# Designing a minibinder against the HigA antidote protein

The target is a HigA-family addiction module antidote protein from Pseudomonadota.

Target sequence: MATVAHHPGEVLAQQLEAVGVSPTELARQLDVPANRITQIVKGKRGITGDSALRLAHWFGNEPHFWMDLQARYDLNLAEAESGQAIRALPTGPSARRHKTNKHVQGA

Starting binder sequence: SEEERVAREIREVLKEIAKEPASRIMSNHVRRKLDKFTASELEILLRLLEEIYRALRERDLDRYLRALRDFVKAYREFLKRAQ

Folding the sequences together gives this model.
Amino acid sequence: MATVAHHPGEVLAQQLEAVGVSPTELARQLDVPANRITQIVKGKRGITGDSALRLAHWFGNEPHFWMDLQARYDLNLAEAESGQAIRALPTGPSARRHKTNKHVQGA
Amino acid sequence: SEEERVAREIREVLKEIAKEPASRIMSNHVRRKLDKFTASELEILLRLLEEIYRALRERDLDRYLRALRDFVKAYREFLKRAQ
């Protein structure tokens, strides 16, 4: 029942497949080694800032789109591996922990 | 015709999907190919595109990726048949 973490390269792979552009051809157009794009598409390589800038240029979108996909994947993977243990750890101080802010407690 | 009606609905959904800029290239490609499909194929594509649109609207990445995968599979199969 747990959602499978989707590598950000899957979005890239599907968008390229829809329009019939191979990962190798995209790599050529982006002036990067072919294995950079093919490994991203296969889920074997993450999207770095450099890759995000090149992809955003090609697609005409914002580099943050690609970086946000990577960040979501990283968080989903970490949540699946360690989330329960992490939630058991202490939190930092908050305004609700200070005696002078008793009225903000609850609700 | 029924084909023309469904194609008009598809174009409206594609316009909404293209508000996500990463989808713009795919949306334009699909829009240019609609005249190659039968009415039943267009109905299938419309349903799948509506799933993509709903996932984008709800900001549900997992649902978006599943819907995108299903759409691209059908789209590429129908294009292959039409050749």

All structures and binding effects here are computed predictions, not measurements.

## Binder helix 4 and the loop before helix 2

With the starting binder as the reference, what is the predicted binding outcome of L65N and R76K? A large reduction. Binder L65 packs against target H6, E10 and V11, whereas N65 loses H6. K76 still touches target E17 but gives up the hydrogen bond to its backbone and the contact with A18. Polar asparagine probably suits leucine's packing site poorly, though either replacement could contribute.

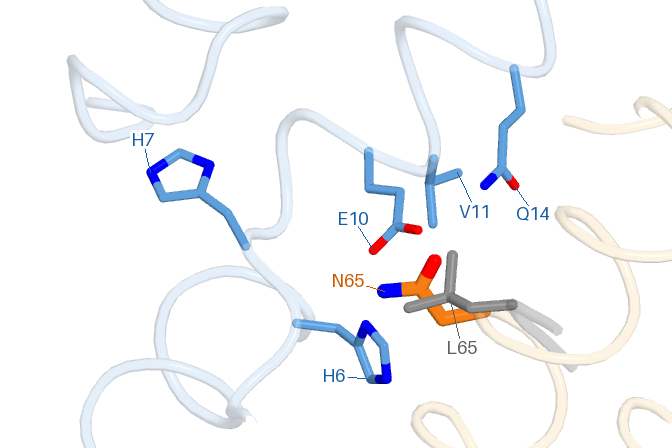
L65N near target H6, E10 and V11, with the old side chain gray, the new one orange and target residues blue. Here and below, any dashes link polar atoms that lie close in one sampled model; the text goes by what most predictions agree on, which may be fewer bonds.

Do I25L, D62E, L65F and R76T push predicted affinity up or down? Down. Binder E62 gains a hydrogen bond to target H6, and F65 reaches target L69. However, L25 loses target V19, and the short T76 loses target A18 and the bond to E17's backbone. These losses may outweigh the gains.

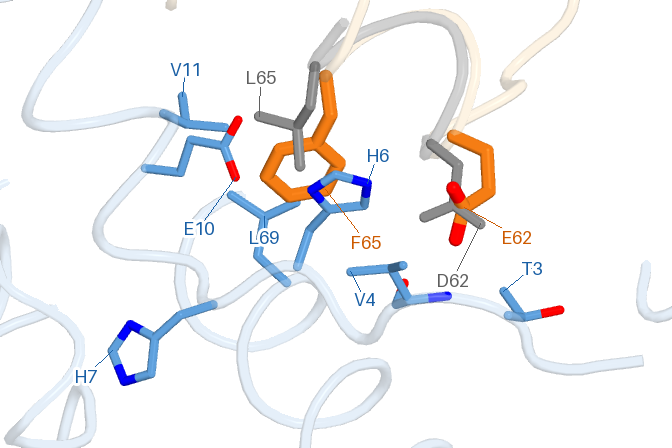
L65F and D62E near target H6, E10, V11 and L69.

Do P21N and D35G strengthen predicted binding? Yes, and this design becomes the reference. Binder P21 rests against target N61; N21 hydrogen-bonds to it through the backbone and touches target E62. Nearby, binder A22, S23 and R24 gain hydrogen bonds to target N61, Q15 and F59, respectively, although some packing is lost. Removing proline may let the loop settle differently. Position 35 makes no steady contact, but its effect is not isolated.

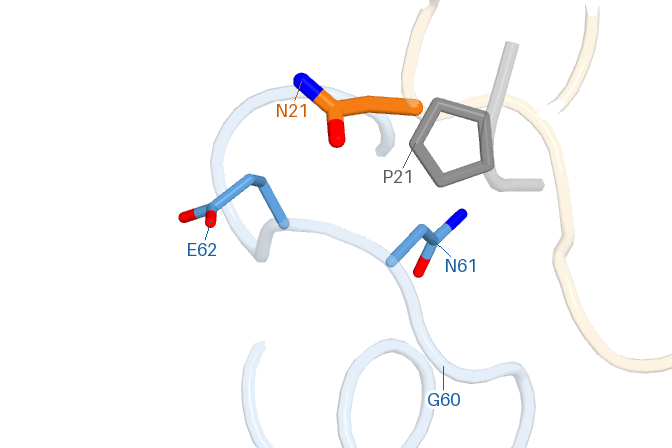
P21N beside target G60, N61 and E62.

With S23D, L56W, D62E and V72A, is modelled binding tightened or loosened? Greatly loosened, with no reliable bound structure. In the reference, binder S23 and D62 hydrogen-bond to target Q15 and H6, L56 grazes target F65, and V72 lies against target Q14, E17 and A18. Disturbing any of these could be responsible.

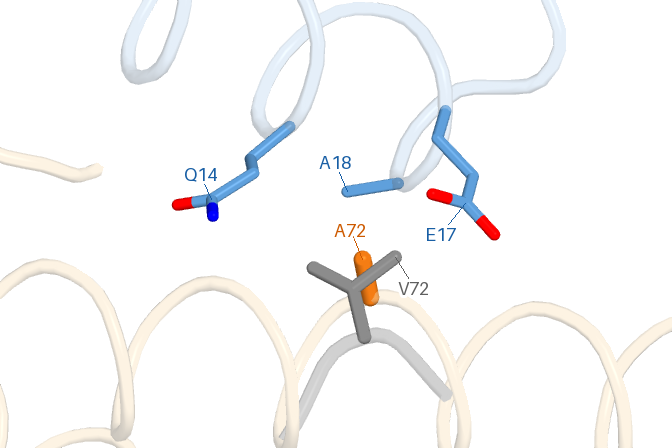
V72A beside target Q14, E17 and A18.

What is the predicted outcome of N21Q and R59K? A reduction in binding. Binder Q21 keeps the contacts with target N61 and E62, and K59 keeps the backbone hydrogen bond to target R72. Binder M26 slips off target Q15, but the contacts otherwise explain little.

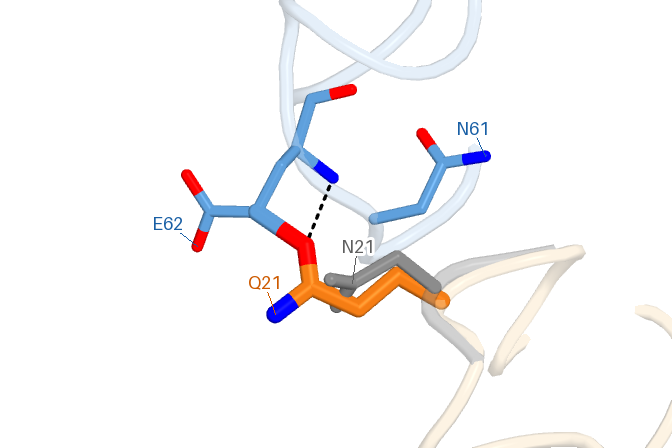
N21Q beside target N61 and E62.

## The starts of binder helices 4 and 2

Do L61W and R69Y move computed affinity up or down? Neither direction, it seems, so the reference stays. Binder W61 adds target F65 to leucine's contacts with L69 and R72. Y69 still touches target Q14 but, being uncharged, loses the salt bridge to E10. Elsewhere, binder R59 gains a salt bridge to target D68, while D62 loses its bond to target H6. Gains and losses may cancel.

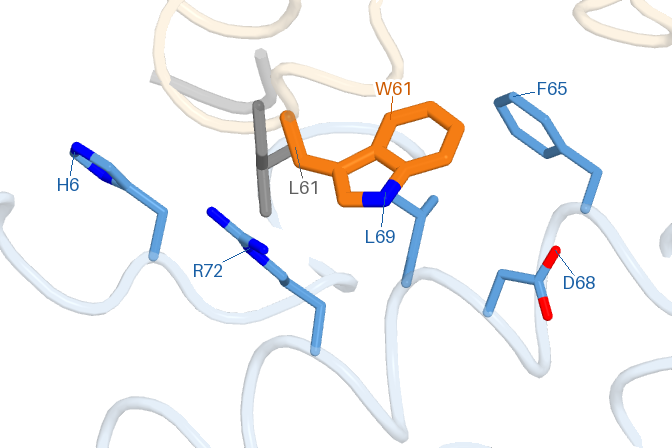
L61W near target F65, L69 and R72.

Do L61N and L65T strengthen predicted binding? No, it gets much weaker, and the binder cannot be placed with confidence. The reference's leucines cover target L69 and R72 from position 61, and target H6, E10 and V11 from position 65. Smaller polar side chains probably cover this surface poorly.

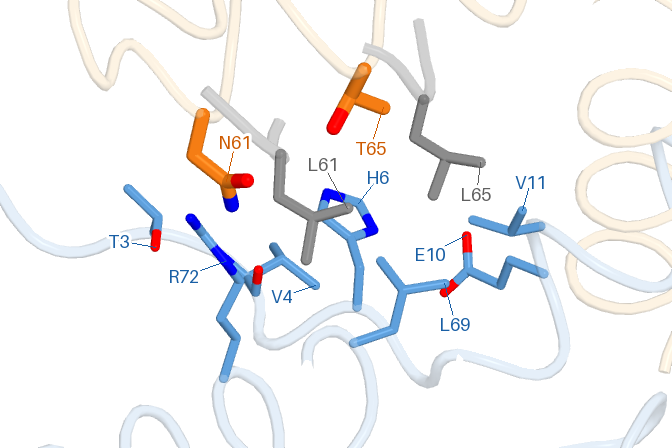
L61N and L65T, laid onto the earlier design's pose, near target H6, V11, L69 and R72.

With E9R and I25V, is predicted binding tightened or loosened? Tightened, by the look of it, and both replacements join the reference. Binder V25 keeps isoleucine's packing against target W58 and F59 and its backbone bond to F59. Binder S23 now touches F59 too, while A22 and M26 lose contacts. The smaller valine may fit this aromatic patch better, but R9, despite having no steady contact, could also contribute.

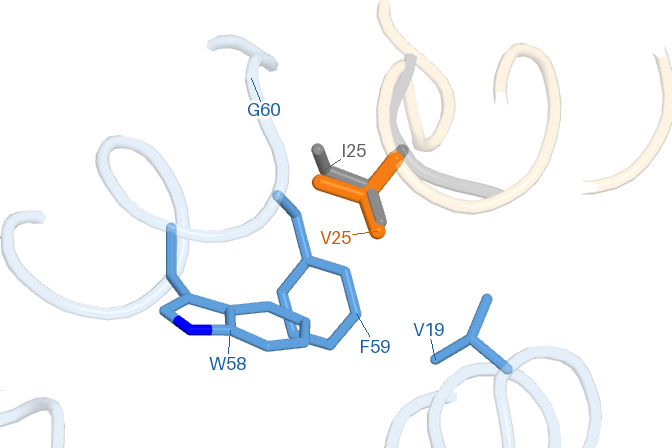
I25V near target V19, W58 and F59.

What is the computed binding outcome of R5A, I17M, L61A and R69K? An improvement, giving a new reference. Binder A61 keeps target R72 but loses H6 and L69, and K69 preserves the salt bridge to target E10. Binder positions 5 and 17 make no steady contact. The contacts do not explain the gain, though position 61 evidently need not be large.

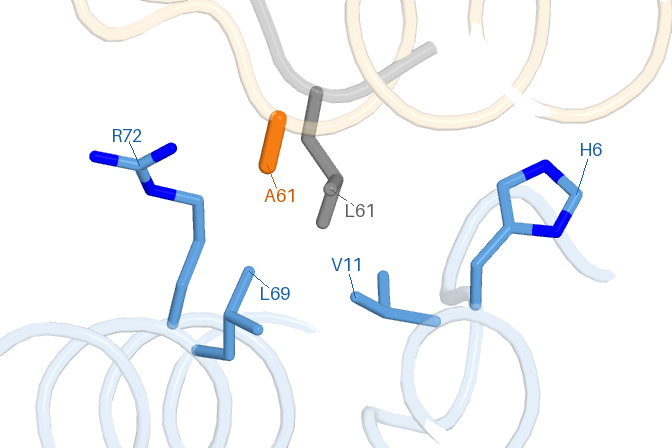
L61A near target H6, L69 and R72.

## Contacts around target V11, V19 and F59

Do S23L, V25I, Y64A and L65I push predicted affinity up or down? Far down, with no dependable complex. Alanine removes the ring of binder Y64, which packs against target V11 and F65, and the hydroxyl available to target Q15. That is a plausible cause, but the trial also alters binder S23 and V25 beside target F59, and L65 beside target V11.

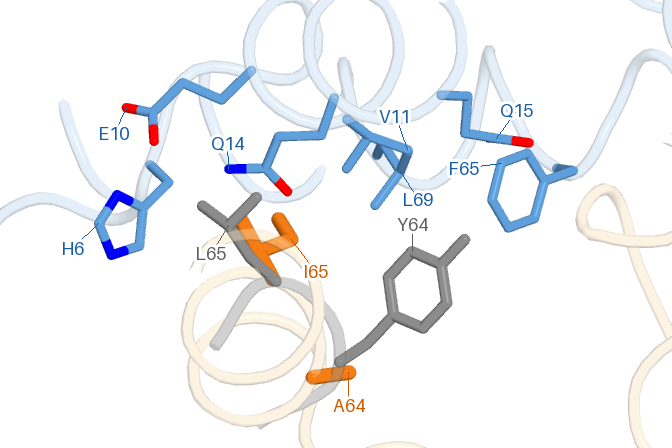
Y64A and L65I near target H6, V11, Q15 and F65.

Do N21E and L68M strengthen modelled binding? No, it gets much weaker. Binder E21 keeps a hydrogen bond to target H64 but loses those N21 makes to N61 and the backbone of E62. Its negative charge may be unwelcome beside target E62. Binder M68 also loses leucine's contact with target V11, retaining only Q14.

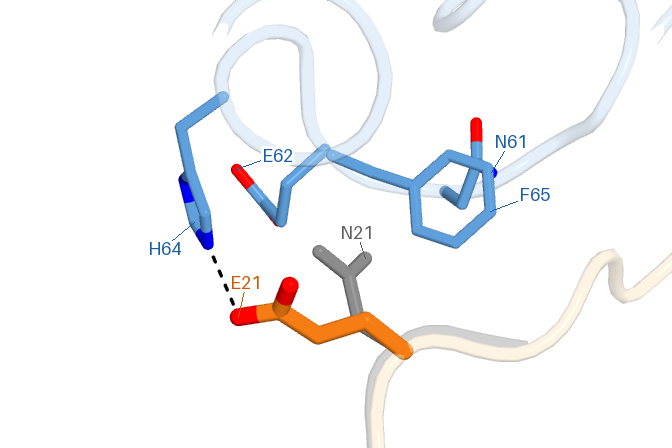
N21E beside target N61, E62 and H64.

With H29K, L56M, L65V and L68I, is predicted binding tightened or loosened? Loosened considerably. Binder V65 and I68 both lose target V11, suggesting that side chains branching close to the backbone cannot match leucine's reach here. K29 still touches target V19, while M56 loses a faint contact with target F65.

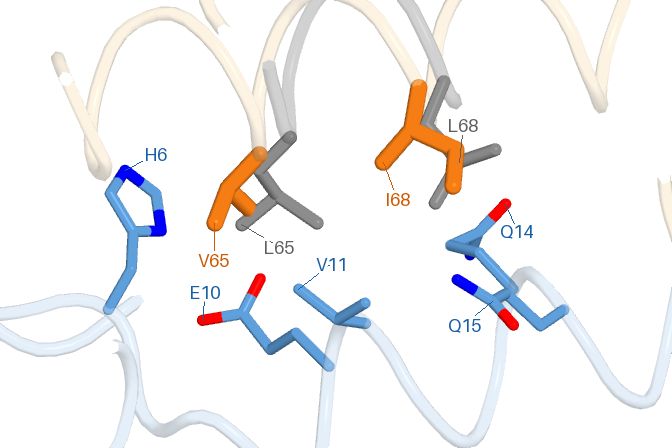
L65V and L68I near target H6, E10, V11 and Q14.

What is the expected binding outcome of H29L and D62S? A reduction. Binder L29 touches target V19 as histidine does, and S62, like aspartate, only brushes the target. The cost may be indirect, since binder A61 loses target R72 and binder R76 loses target A18.

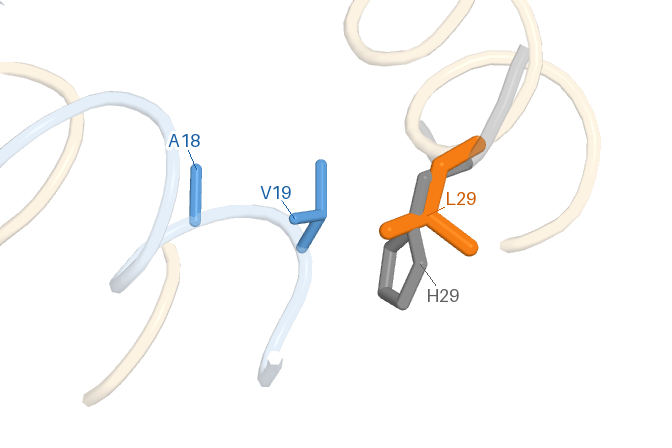
H29L beside target A18 and V19.

Do R24Y and L56R send computed affinity up or down? Sharply down. Binder R24 bonds backbone to backbone with target F59 and touches G60; Y24 merely grazes target Q15. Binder N21 also loses its hold on target N61 and E62. R56 gains a salt bridge to target D68 but sits near the positive target R72. Both loop displacement and repulsion may contribute.

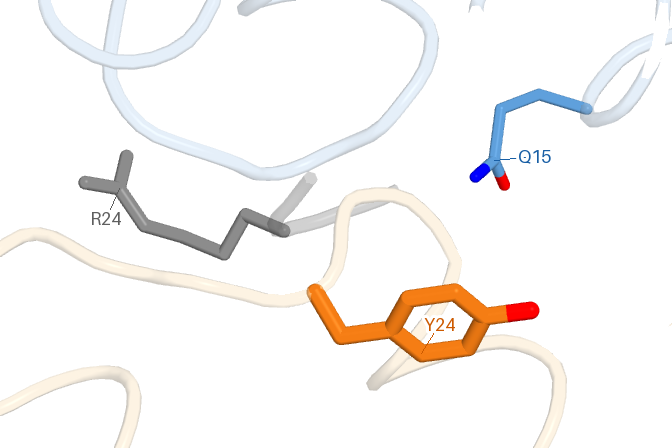
R24Y near target Q15, with the old binder laid onto the new pose.

## Along binder helix 4

Do Y64V and K69L strengthen predicted binding? No, it weakens greatly, and no trustworthy bound arrangement emerges. Valine cannot reproduce binder Y64's hydrogen bond to target Q15, nor leucine K69's salt bridge to target E10. Hydrophobic character alone seems insufficient for this pair of positions.

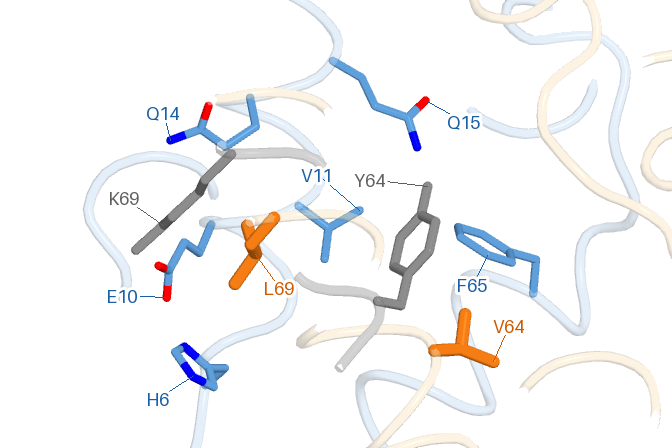
Y64V and K69L near target E10, V11, Q15 and F65.

With D60N and R76K, is modelled binding tightened or loosened? Seemingly neither, and the reference stands. Binder position 60 makes no steady contact. K76 leaves target A18 and hydrogen-bonds to the backbone of E17 instead. This tolerance points to L65N as the likelier problem in the first trial, although the surrounding sequence differs.

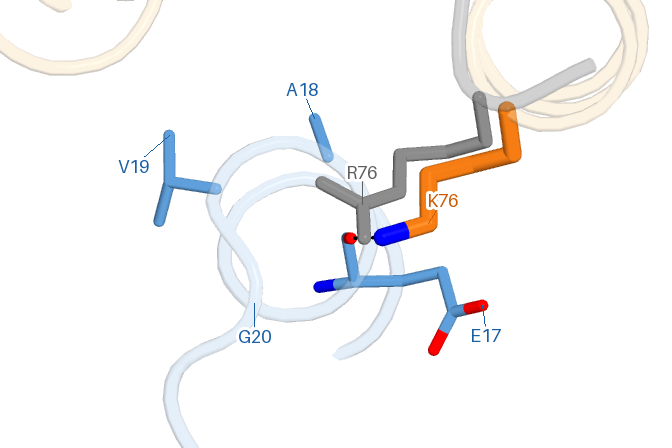
R76K beside target E17 and A18.

What is the predicted outcome of S23A and Y64R? A large reduction in binding, leaving the binder's placement uncertain. Arginine brings a flexible, charged side chain to where binder Y64 lies against hydrophobic target V11 and F65. That mismatch seems likelier to matter than trimming S23 beside target F59, but the trial does not separate them.

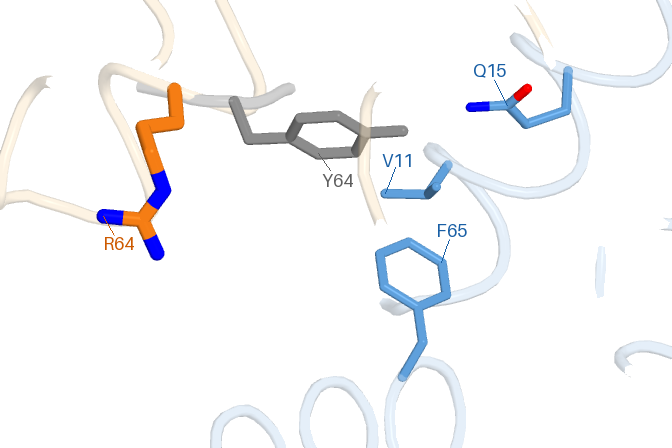
Y64R near target V11, Q15 and F65.

## The whole interface

The best design carries R5A, E9R, I17M, P21N, I25V, D35G, L61A and R69K, and is predicted to bind far better than the starting binder.

Its sequence: SEEEAVARRIREVLKEMAKENASRVMSNHVRRKLGKFTASELEILLRLLEEIYRALRERDADRYLRALKDFVKAYREFLKRAQ

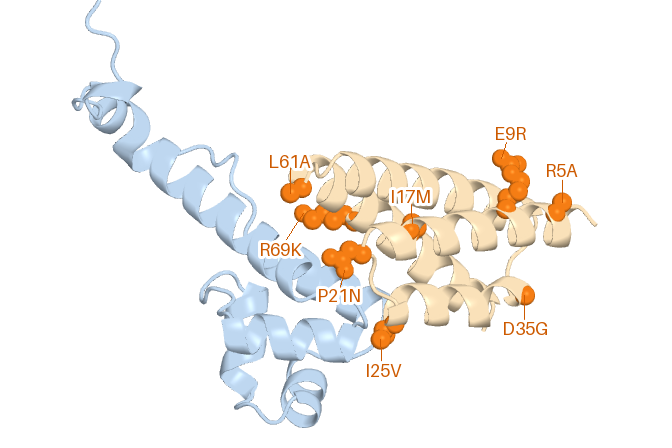
The final complex, with the target pale blue, the binder pale orange and side chains that differ from the start as orange spheres.

Because every trial combines replacements, preferences at single positions are inferences. On binder helix 4, the predictions favor Y64, L65 and L68 packed around target V11, with the tyrosine also bonding to target Q15. They favor a positive side chain at 69 facing target E10, valine at 72, and arginine or lysine at 76 near target E17. Position 61 can be small.

Around binder helix 2, they favor a neutral, polar N21 beside target N61, E62 and H64, a compact hydrophobic V25 against target W58 and F59, and backbone bonds from positions 24 and 25 to target F59.

The predictions argue against removing binder Y64, exchanging the leucines at 65 and 68, placing a negative charge at 21, or displacing the loop before helix 2.